# Reading a minibinder's interface with a beta/gamma crystallin

The target is a beta/gamma crystallin from Hyphomicrobiales, possibly a single domain of the full protein: MMIRSLLIALLLLVSLPQTATANTLTAREVQNEMLNKTIVTHRFGMRVTMRYLPGGVVSAKALLGSVDGTWRARGNQICSTFPRGPAKGTSCVSFKRNGDKRYISSEGVRFRVVD

The starting design is a minibinder of 76 residues: MSLEEMRRRLARYEELLEEWEENDGDNEEEGMRLFGMATELATSGVKEALESGEVDPEIAKKVIEFLAFVHIFLYN

The site is built from target strands and the loops between them. One stretch runs from His42 to Val48 and presents the hydrophobic side chains of Phe44 and Met46. A second, from Ala60 to Val67, offers mostly small or aliphatic residues. The target also brings a positively charged group, Arg102, Arg110 and Arg112, and a loop containing Arg84, Gly85 and Pro86.

The binder meets this surface with three helices. Its first helix and the following loop face the arginine group and the His42 stretch, while the other two cover most of the hydrophobic surface. Each trial makes one or more replacements in the parent sequence, meaning the best design so far. All structures and outcomes here are computed, and none has been confirmed by experiment.

## Trial 1: E21D

With E21D, the predicted affinity of the binder for the target falls. In the parent, Glu21 on the first helix forms a salt bridge with the target's Arg110. Aspartate keeps the negative charge on a side chain one carbon shorter. The variant cannot be placed reliably on the target, so there are no new contacts to explain the loss. The starting design remains the parent sequence.

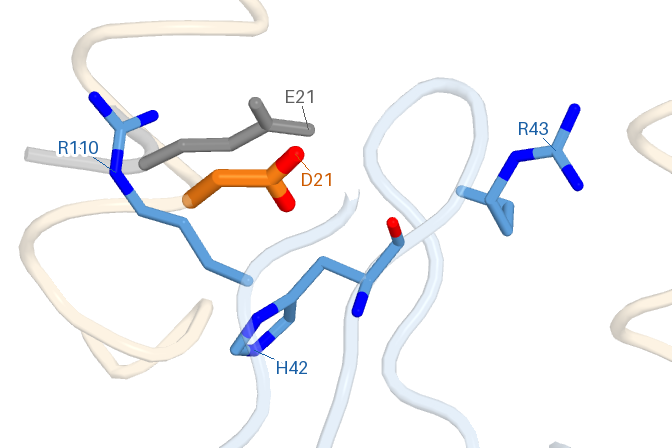
E21D, laid onto the parent's pose near target His42, Arg43 and Arg110, with the old side chain in gray, the new one in orange and target residues in blue. These views use one predicted model apiece and draw its polar contacts as dashes; the description keeps to bonds found in a majority of the models.

## Trial 2: E65D

For the E65D variant, predicted binding to the target improves. Glu65, on the binder's third helix, only grazes the target's Phe44, and aspartate does the same. Elsewhere, binder Asn76 stops packing against target Val67. Neither observation accounts for the gain. E65D is carried into the parent sequence.

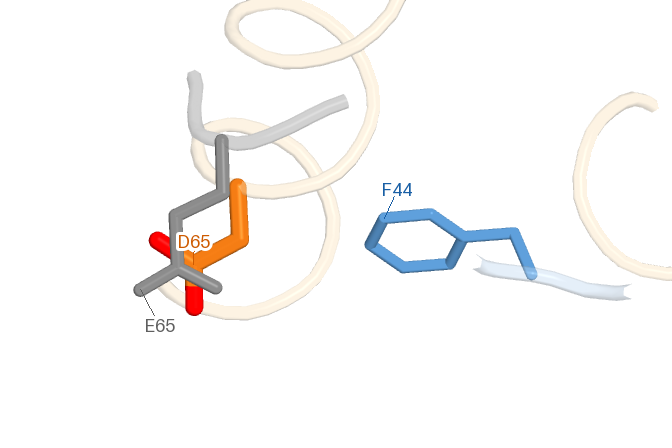
The binder's E65D replacement beside target Phe44.

## Trial 3: E18K+F35Y

Taken together, E18K+F35Y appears to disfavor binding strongly in the prediction. The binder's Glu18, on the first helix, pairs with target Arg110. Its Phe35, on the second, lies against target Phe44, Met46 and Leu64 and shares a backbone hydrogen bond with Phe44.

No dependable bound arrangement emerges for the variant. Lysine could repel the arginine, and tyrosine could push a hydroxyl into a hydrophobic patch, but the two effects cannot be separated. Both replacements are dropped.

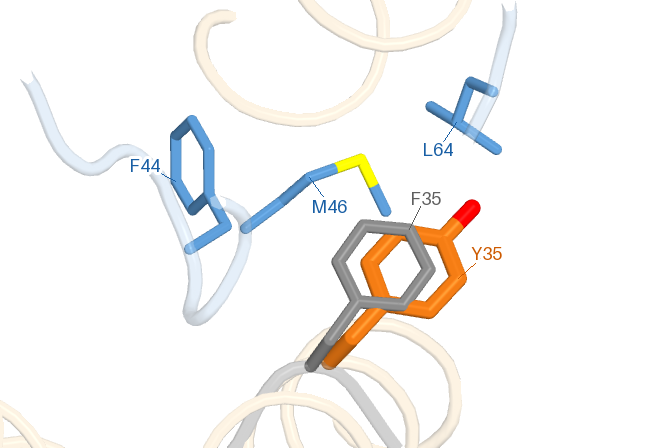
F35Y with the target's Phe44, Met46 and Leu64.

## Trial 4: F73I

With F73I, the computed affinity falls sharply. Phe73, on the binder's third helix, spreads across target Val48, Ala60, Ala62, Leu64, Gly65 and Val67, whereas the isoleucine variant has no convincing position on the target. Isoleucine is also hydrophobic, but it is smaller and branches near the backbone. A surface rich in small residues may need a broad, flat ring to cover it. The parent keeps Phe73.

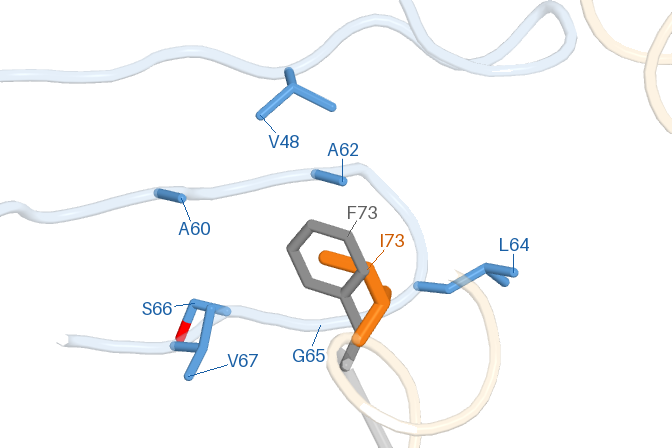
F73I among target Val48, Ala60, Ala62 and Leu64 through Val67.

## Trial 5: I72L

For the I72L variant, binding is predicted to persist essentially unchanged. Ile72, on the binder's third helix, rests on target Val67 and makes a backbone hydrogen bond to target Arg84. Leucine preserves both and also reaches target Phe82. Nearby, binder Phe73 picks up target Ser66, while binder His71 loses target Pro86. The two isomers seem to serve about equally well, and isoleucine stays.

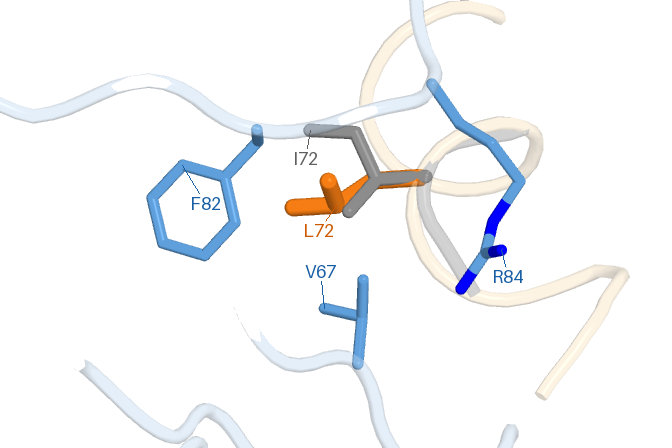
I72L with target Val67, Phe82 and Arg84.

## Trial 6: L17F+Y75G

Taken as a pair, L17F+Y75G appears to favor modelled binding. Leu17, on the binder's first helix, touches only target Phe44, while phenylalanine extends over His42 and Arg43 as well. In the binder's tail, position 75 just brushes target Arg84 as either tyrosine or glycine.

The surroundings shift too. Binder Tyr13, Trp20 and Glu21 gain packing against target Phe44, Met46 and Arg110, respectively. Binder Glu28 loses a salt bridge to target Arg47, and binder Met32 and Phe35 stop packing against target Leu63 and Phe44, respectively. The new ring's wider reach is a plausible source of the gain, though the glycine may contribute. Both replacements join E65D in the parent sequence.

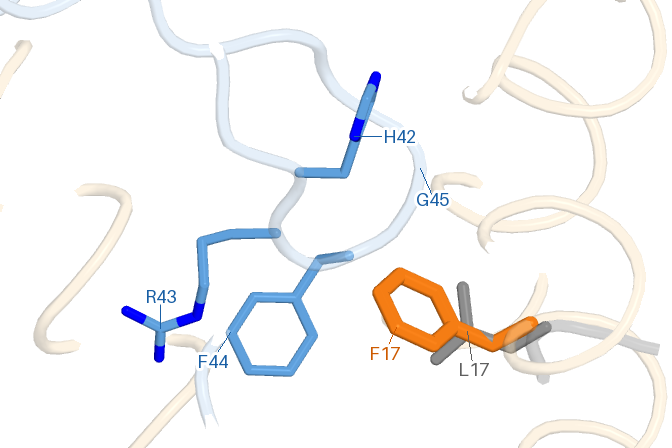
L17F alongside the target stretch from His42 to Gly45.

## Trial 7: Y13H

With Y13H, the expected affinity stays about where it was. Tyr13, on the binder's first helix, leans on target Phe44, which the smaller histidine hardly reaches. Among other shifts, binder Glu22 gains a salt bridge with target Arg110, while binder Asp24 loses its backbone hydrogen bond to target His42. Gains and losses may roughly cancel. The parent retains Tyr13.

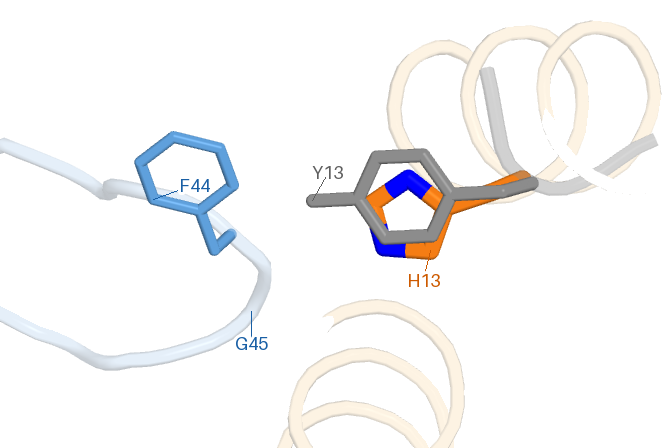
Y13H next to target Phe44 and Gly45.

## Trial 8: F35L+I72W

For the F35L+I72W variant, computed binding deteriorates. Leucine at binder position 35 still meets target Met46, but gives up Leu64 and the backbone hydrogen bond with Phe44. Tryptophan at binder position 72 keeps the contacts with target Val67 and Arg84 and adds Ala60 and Phe82. The losses at 35 may outweigh the additions at 72, or the bulky tryptophan may carry its own cost. Neither replacement is kept.

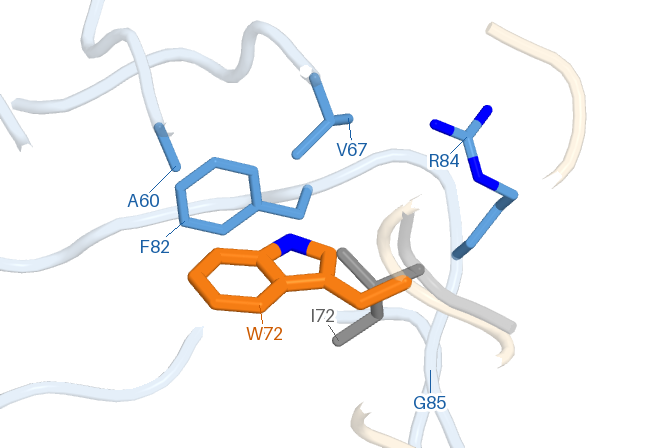
I72W with target Ala60, Val67, Phe82, Arg84 and Gly85.

## Trial 9: F17K

Taken on its own, F17K is predicted to disfavor binding. The binder's Phe17 covers target His42, Arg43 and Phe44, but lysine finds no lasting partner. The binder's Trp20, Glu21 and Asp24 also lose contacts. A flexible, positive side chain is probably a poor substitute beside a target arginine, and the ring may help seat this whole part of the binder. Phe17 stays in the parent.

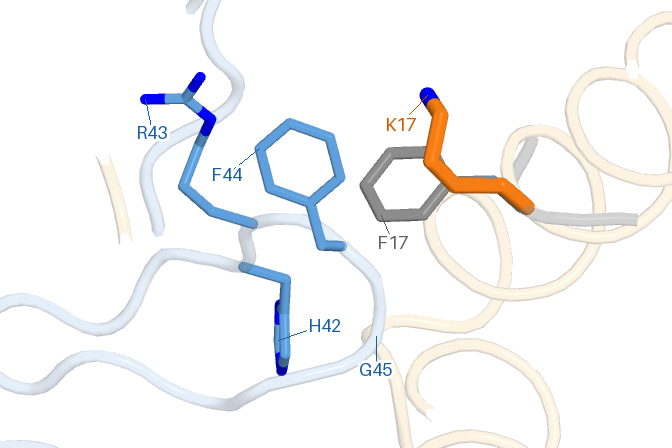
F17K facing target His42, Arg43, Phe44 and Gly45.

## Trial 10: L34T+F69L

With L34T+F69L, the modelled affinity falls. Position 34, on the binder's second helix, touches target Gly45 as either leucine or threonine. Phe69, on its third helix, spans target Arg43, Phe44, Met46, Val48 and Leu64, of which leucine retains only Arg43 and Met46. Binder Phe35 also loses its backbone hydrogen bond, although some contacts form elsewhere. Reduced coverage at 69 is a likely cause, but L34T cannot be ruled out. The parent sequence is unchanged.

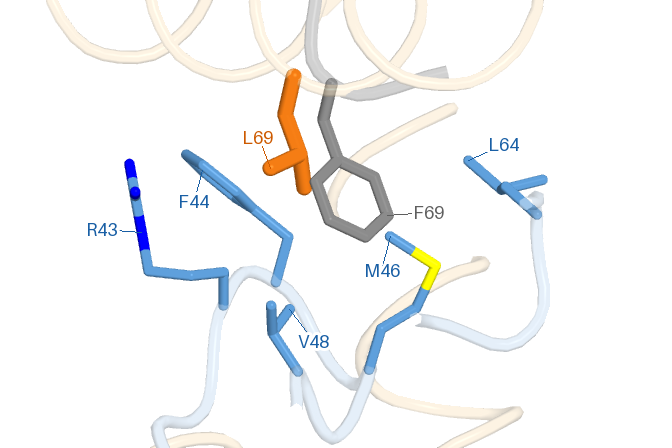
F69L among target Arg43, Phe44, Met46, Val48 and Leu64.

## Trial 11: F17Y+F35Y

For the F17Y+F35Y variant, binding is expected to weaken. Each binder ring gains a hydroxyl. Tyr17 hydrogen-bonds to the backbone of target His42 and still meets Phe44, but no longer packs against His42 or Arg43. Binder Tyr35 keeps its backbone hydrogen bond and target Met46 while losing Leu64. The binder's Tyr13, Trp20 and Asp24 shed contacts too. The new hydrogen bond apparently fails to repay the lost packing, though either replacement could be responsible. Both are set aside.

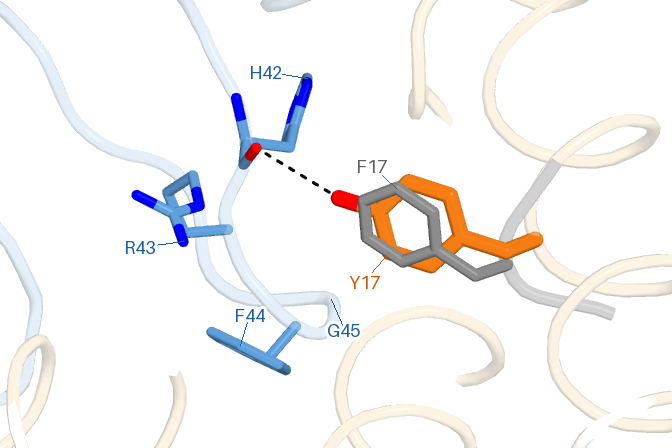
F17Y beside target residues His42 through Gly45.

## Trial 12: A38R+F66N

In combination, A38R+F66N appears to disfavor predicted binding heavily. The binder's Ala38 and Phe66, on its second and third helices, both press against target Phe44. The variant yields no trustworthy complex. Arginine may crowd the target's ring, and asparagine would swap an aromatic neighbor for a small polar one. Either could spoil this hydrophobic enclosure, and neither goes forward.

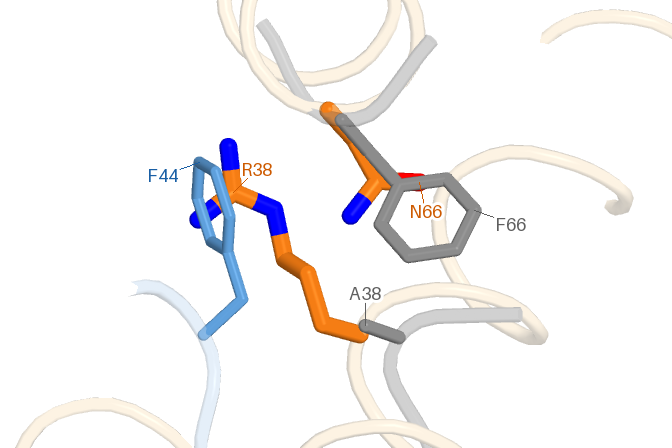
A38R+F66N around the target's Phe44.

## Trial 13: D24A

With D24A, the predicted affinity drops. Asp24, in the loop after the binder's first helix, forms salt bridges with target Arg102 and Arg112 and a backbone hydrogen bond to His42. Alanine makes only glancing contact with the target. Binder Gly25 gains a backbone hydrogen bond to target Arg47, but this seems too little to replace a carboxylate held by arginines. The parent keeps Asp24.

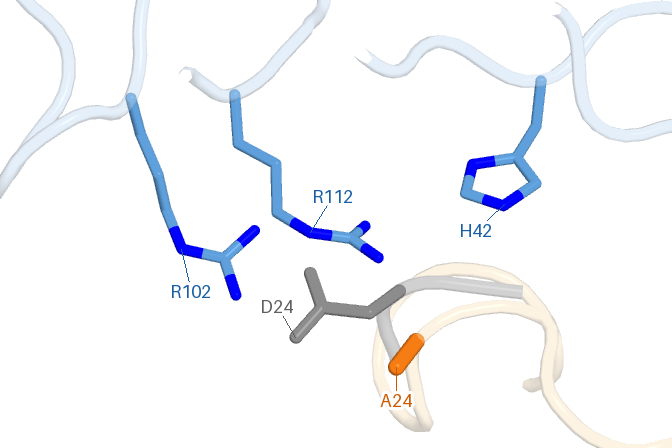
D24A with target His42, Arg102 and Arg112.

## Trial 14: L34T+F69E

For the L34T+F69E variant, modelled binding deteriorates severely. In the parent, Leu34 touches target Gly45, and Phe69 sits on the largely hydrophobic patch around target Met46. The variant cannot be positioned with any certainty. It differs from the trial 10 variant only at position 69, so glutamate fares worse there than leucine, probably because burying a charge among nonpolar side chains is costly. Neither replacement is adopted.

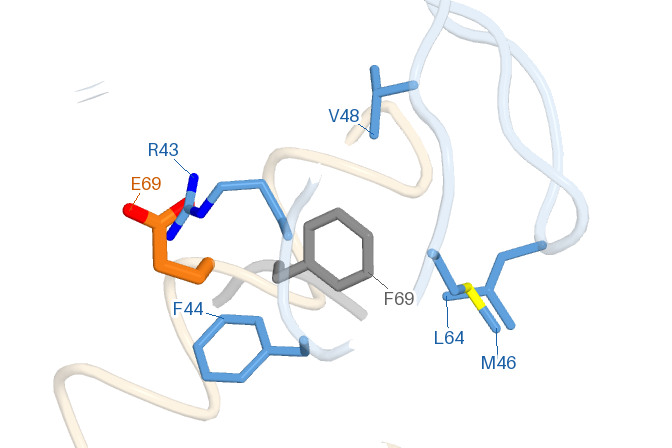
F69E, laid onto the parent's pose, with target Arg43, Phe44, Met46, Val48 and Leu64.

## Trial 15: F35V

By itself, F35V appears to disfavor binding in the computed complex. Valine preserves the backbone hydrogen bond with target Phe44, stays against Met46 and adds Gly45, but does not reach Leu64. Binder Lys62 also comes away from target Phe44. Leucine and tyrosine at 35 likewise miss Leu64 in their paired trials, suggesting that phenylalanine's size and nonpolar edge suit this spot. The parent holds on to Phe35.

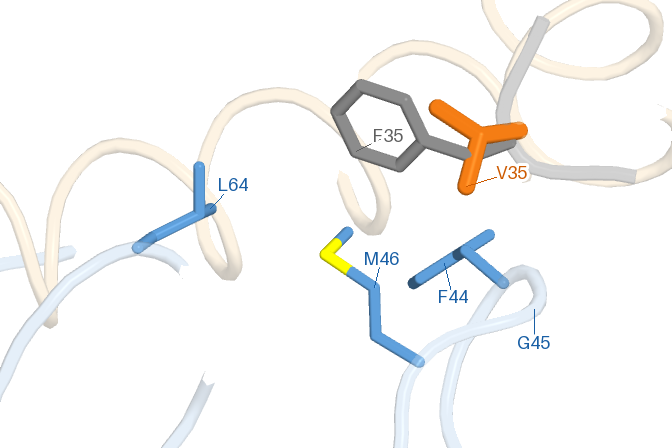
F35V near target Phe44, Gly45, Met46 and Leu64.

## Trial 16: F73W

With F73W, the computed affinity holds roughly steady. Tryptophan covers the same target residues between Ala60 and Val67 as the parent's Phe73, and touches Val48 as well. Binder His71 and Leu74 gain hydrogen bonds to target Gly85 and Arg84, respectively, while binder Phe69 loses target Leu64. Set beside F73I, this suggests that the patch needs an aromatic face but gains little from a larger one. Phenylalanine remains in place.

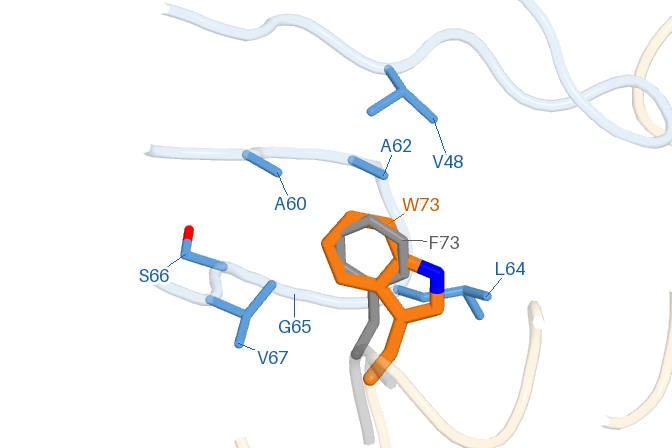
F73W over target Val48, Ala60, Ala62 and Leu64 through Val67.

## Trial 17: A38G

For the A38G variant, predicted binding worsens. The methyl group of binder Ala38 rests against target Phe44, and glycine makes no consistent contact. Binder Phe35 also loses its backbone hydrogen bond with Phe44, despite new packing by the binder's Glu21 and Asp65. Removing the methyl may leave a gap, and glycine may also loosen the helix. Alanine is retained.

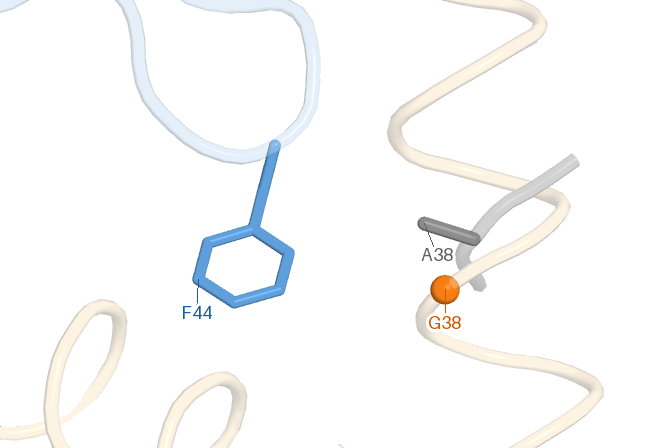
A38G beside the target's Phe44.

## Trial 18: E21D

Taken on its own in the current parent, E21D appears to favor predicted binding. Binder Asp21 keeps glutamate's salt bridge and packing with target Arg110 and adds a hydrogen bond to target His42. Binder Glu22 gains a salt bridge with Arg110 too.

This is the replacement that fares worse in trial 1, but the parent now carries L17F+E65D+Y75G. Those changes may seat the first helix so that the shorter acid can reach both partners. E21D is carried forward.

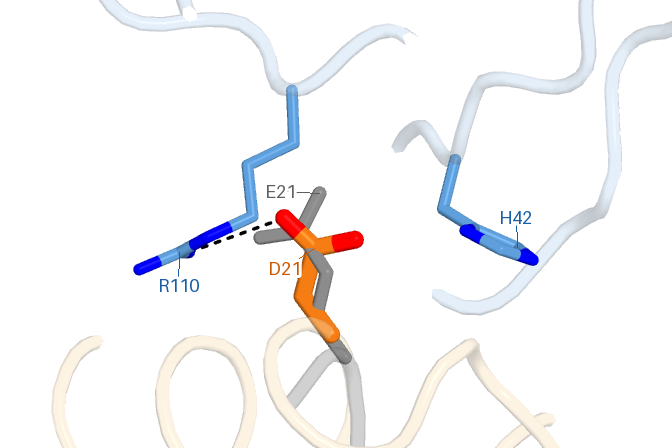
E21D with the target's His42 and Arg110.

## What this target wants from a binder

The best design overall carries L17F+E21D+E65D+Y75G. Its interface is modelled with confidence, and its predicted binding is far better than that of the starting design.

Final sequence: MSLEEMRRRLARYEELFEEWDENDGDNEEEGMRLFGMATELATSGVKEALESGEVDPEIAKKVIDFLAFVHIFLGN

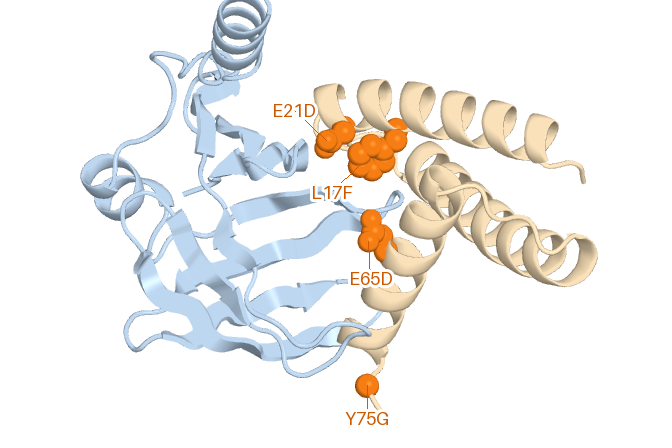
The whole final complex, with the target in pale blue, the binder in pale orange and the side chains that differ from the start as orange spheres.

The predictions favor an aromatic core, with phenylalanine at binder positions 17, 35 and 69 covering the target stretch from His42 to Val48. Binder position 73 takes phenylalanine or tryptophan over the target's Ala60 to Val67 patch, and position 72 accepts isoleucine or leucine. Around target Phe44, the favored arrangement has alanine at binder position 38 and phenylalanine at 66. The evidence for 66 and 69 comes only from paired replacements.

Toward the target's arginines, the predictions favor acids. Binder Asp24 engages Arg102 and Arg112, while binder Glu18, Asp21 and Glu22 gather around Arg110. The preference for aspartate at 21 depends on the rest of the sequence, and its benefit at 65 has no clear explanation in the contacts.

The changes to avoid, as far as the predictions show, are shrinking the core rings, putting charged or polar groups into the hydrophobic contacts, removing the methyl at binder position 38 and stripping negative charge from the side that faces the arginines.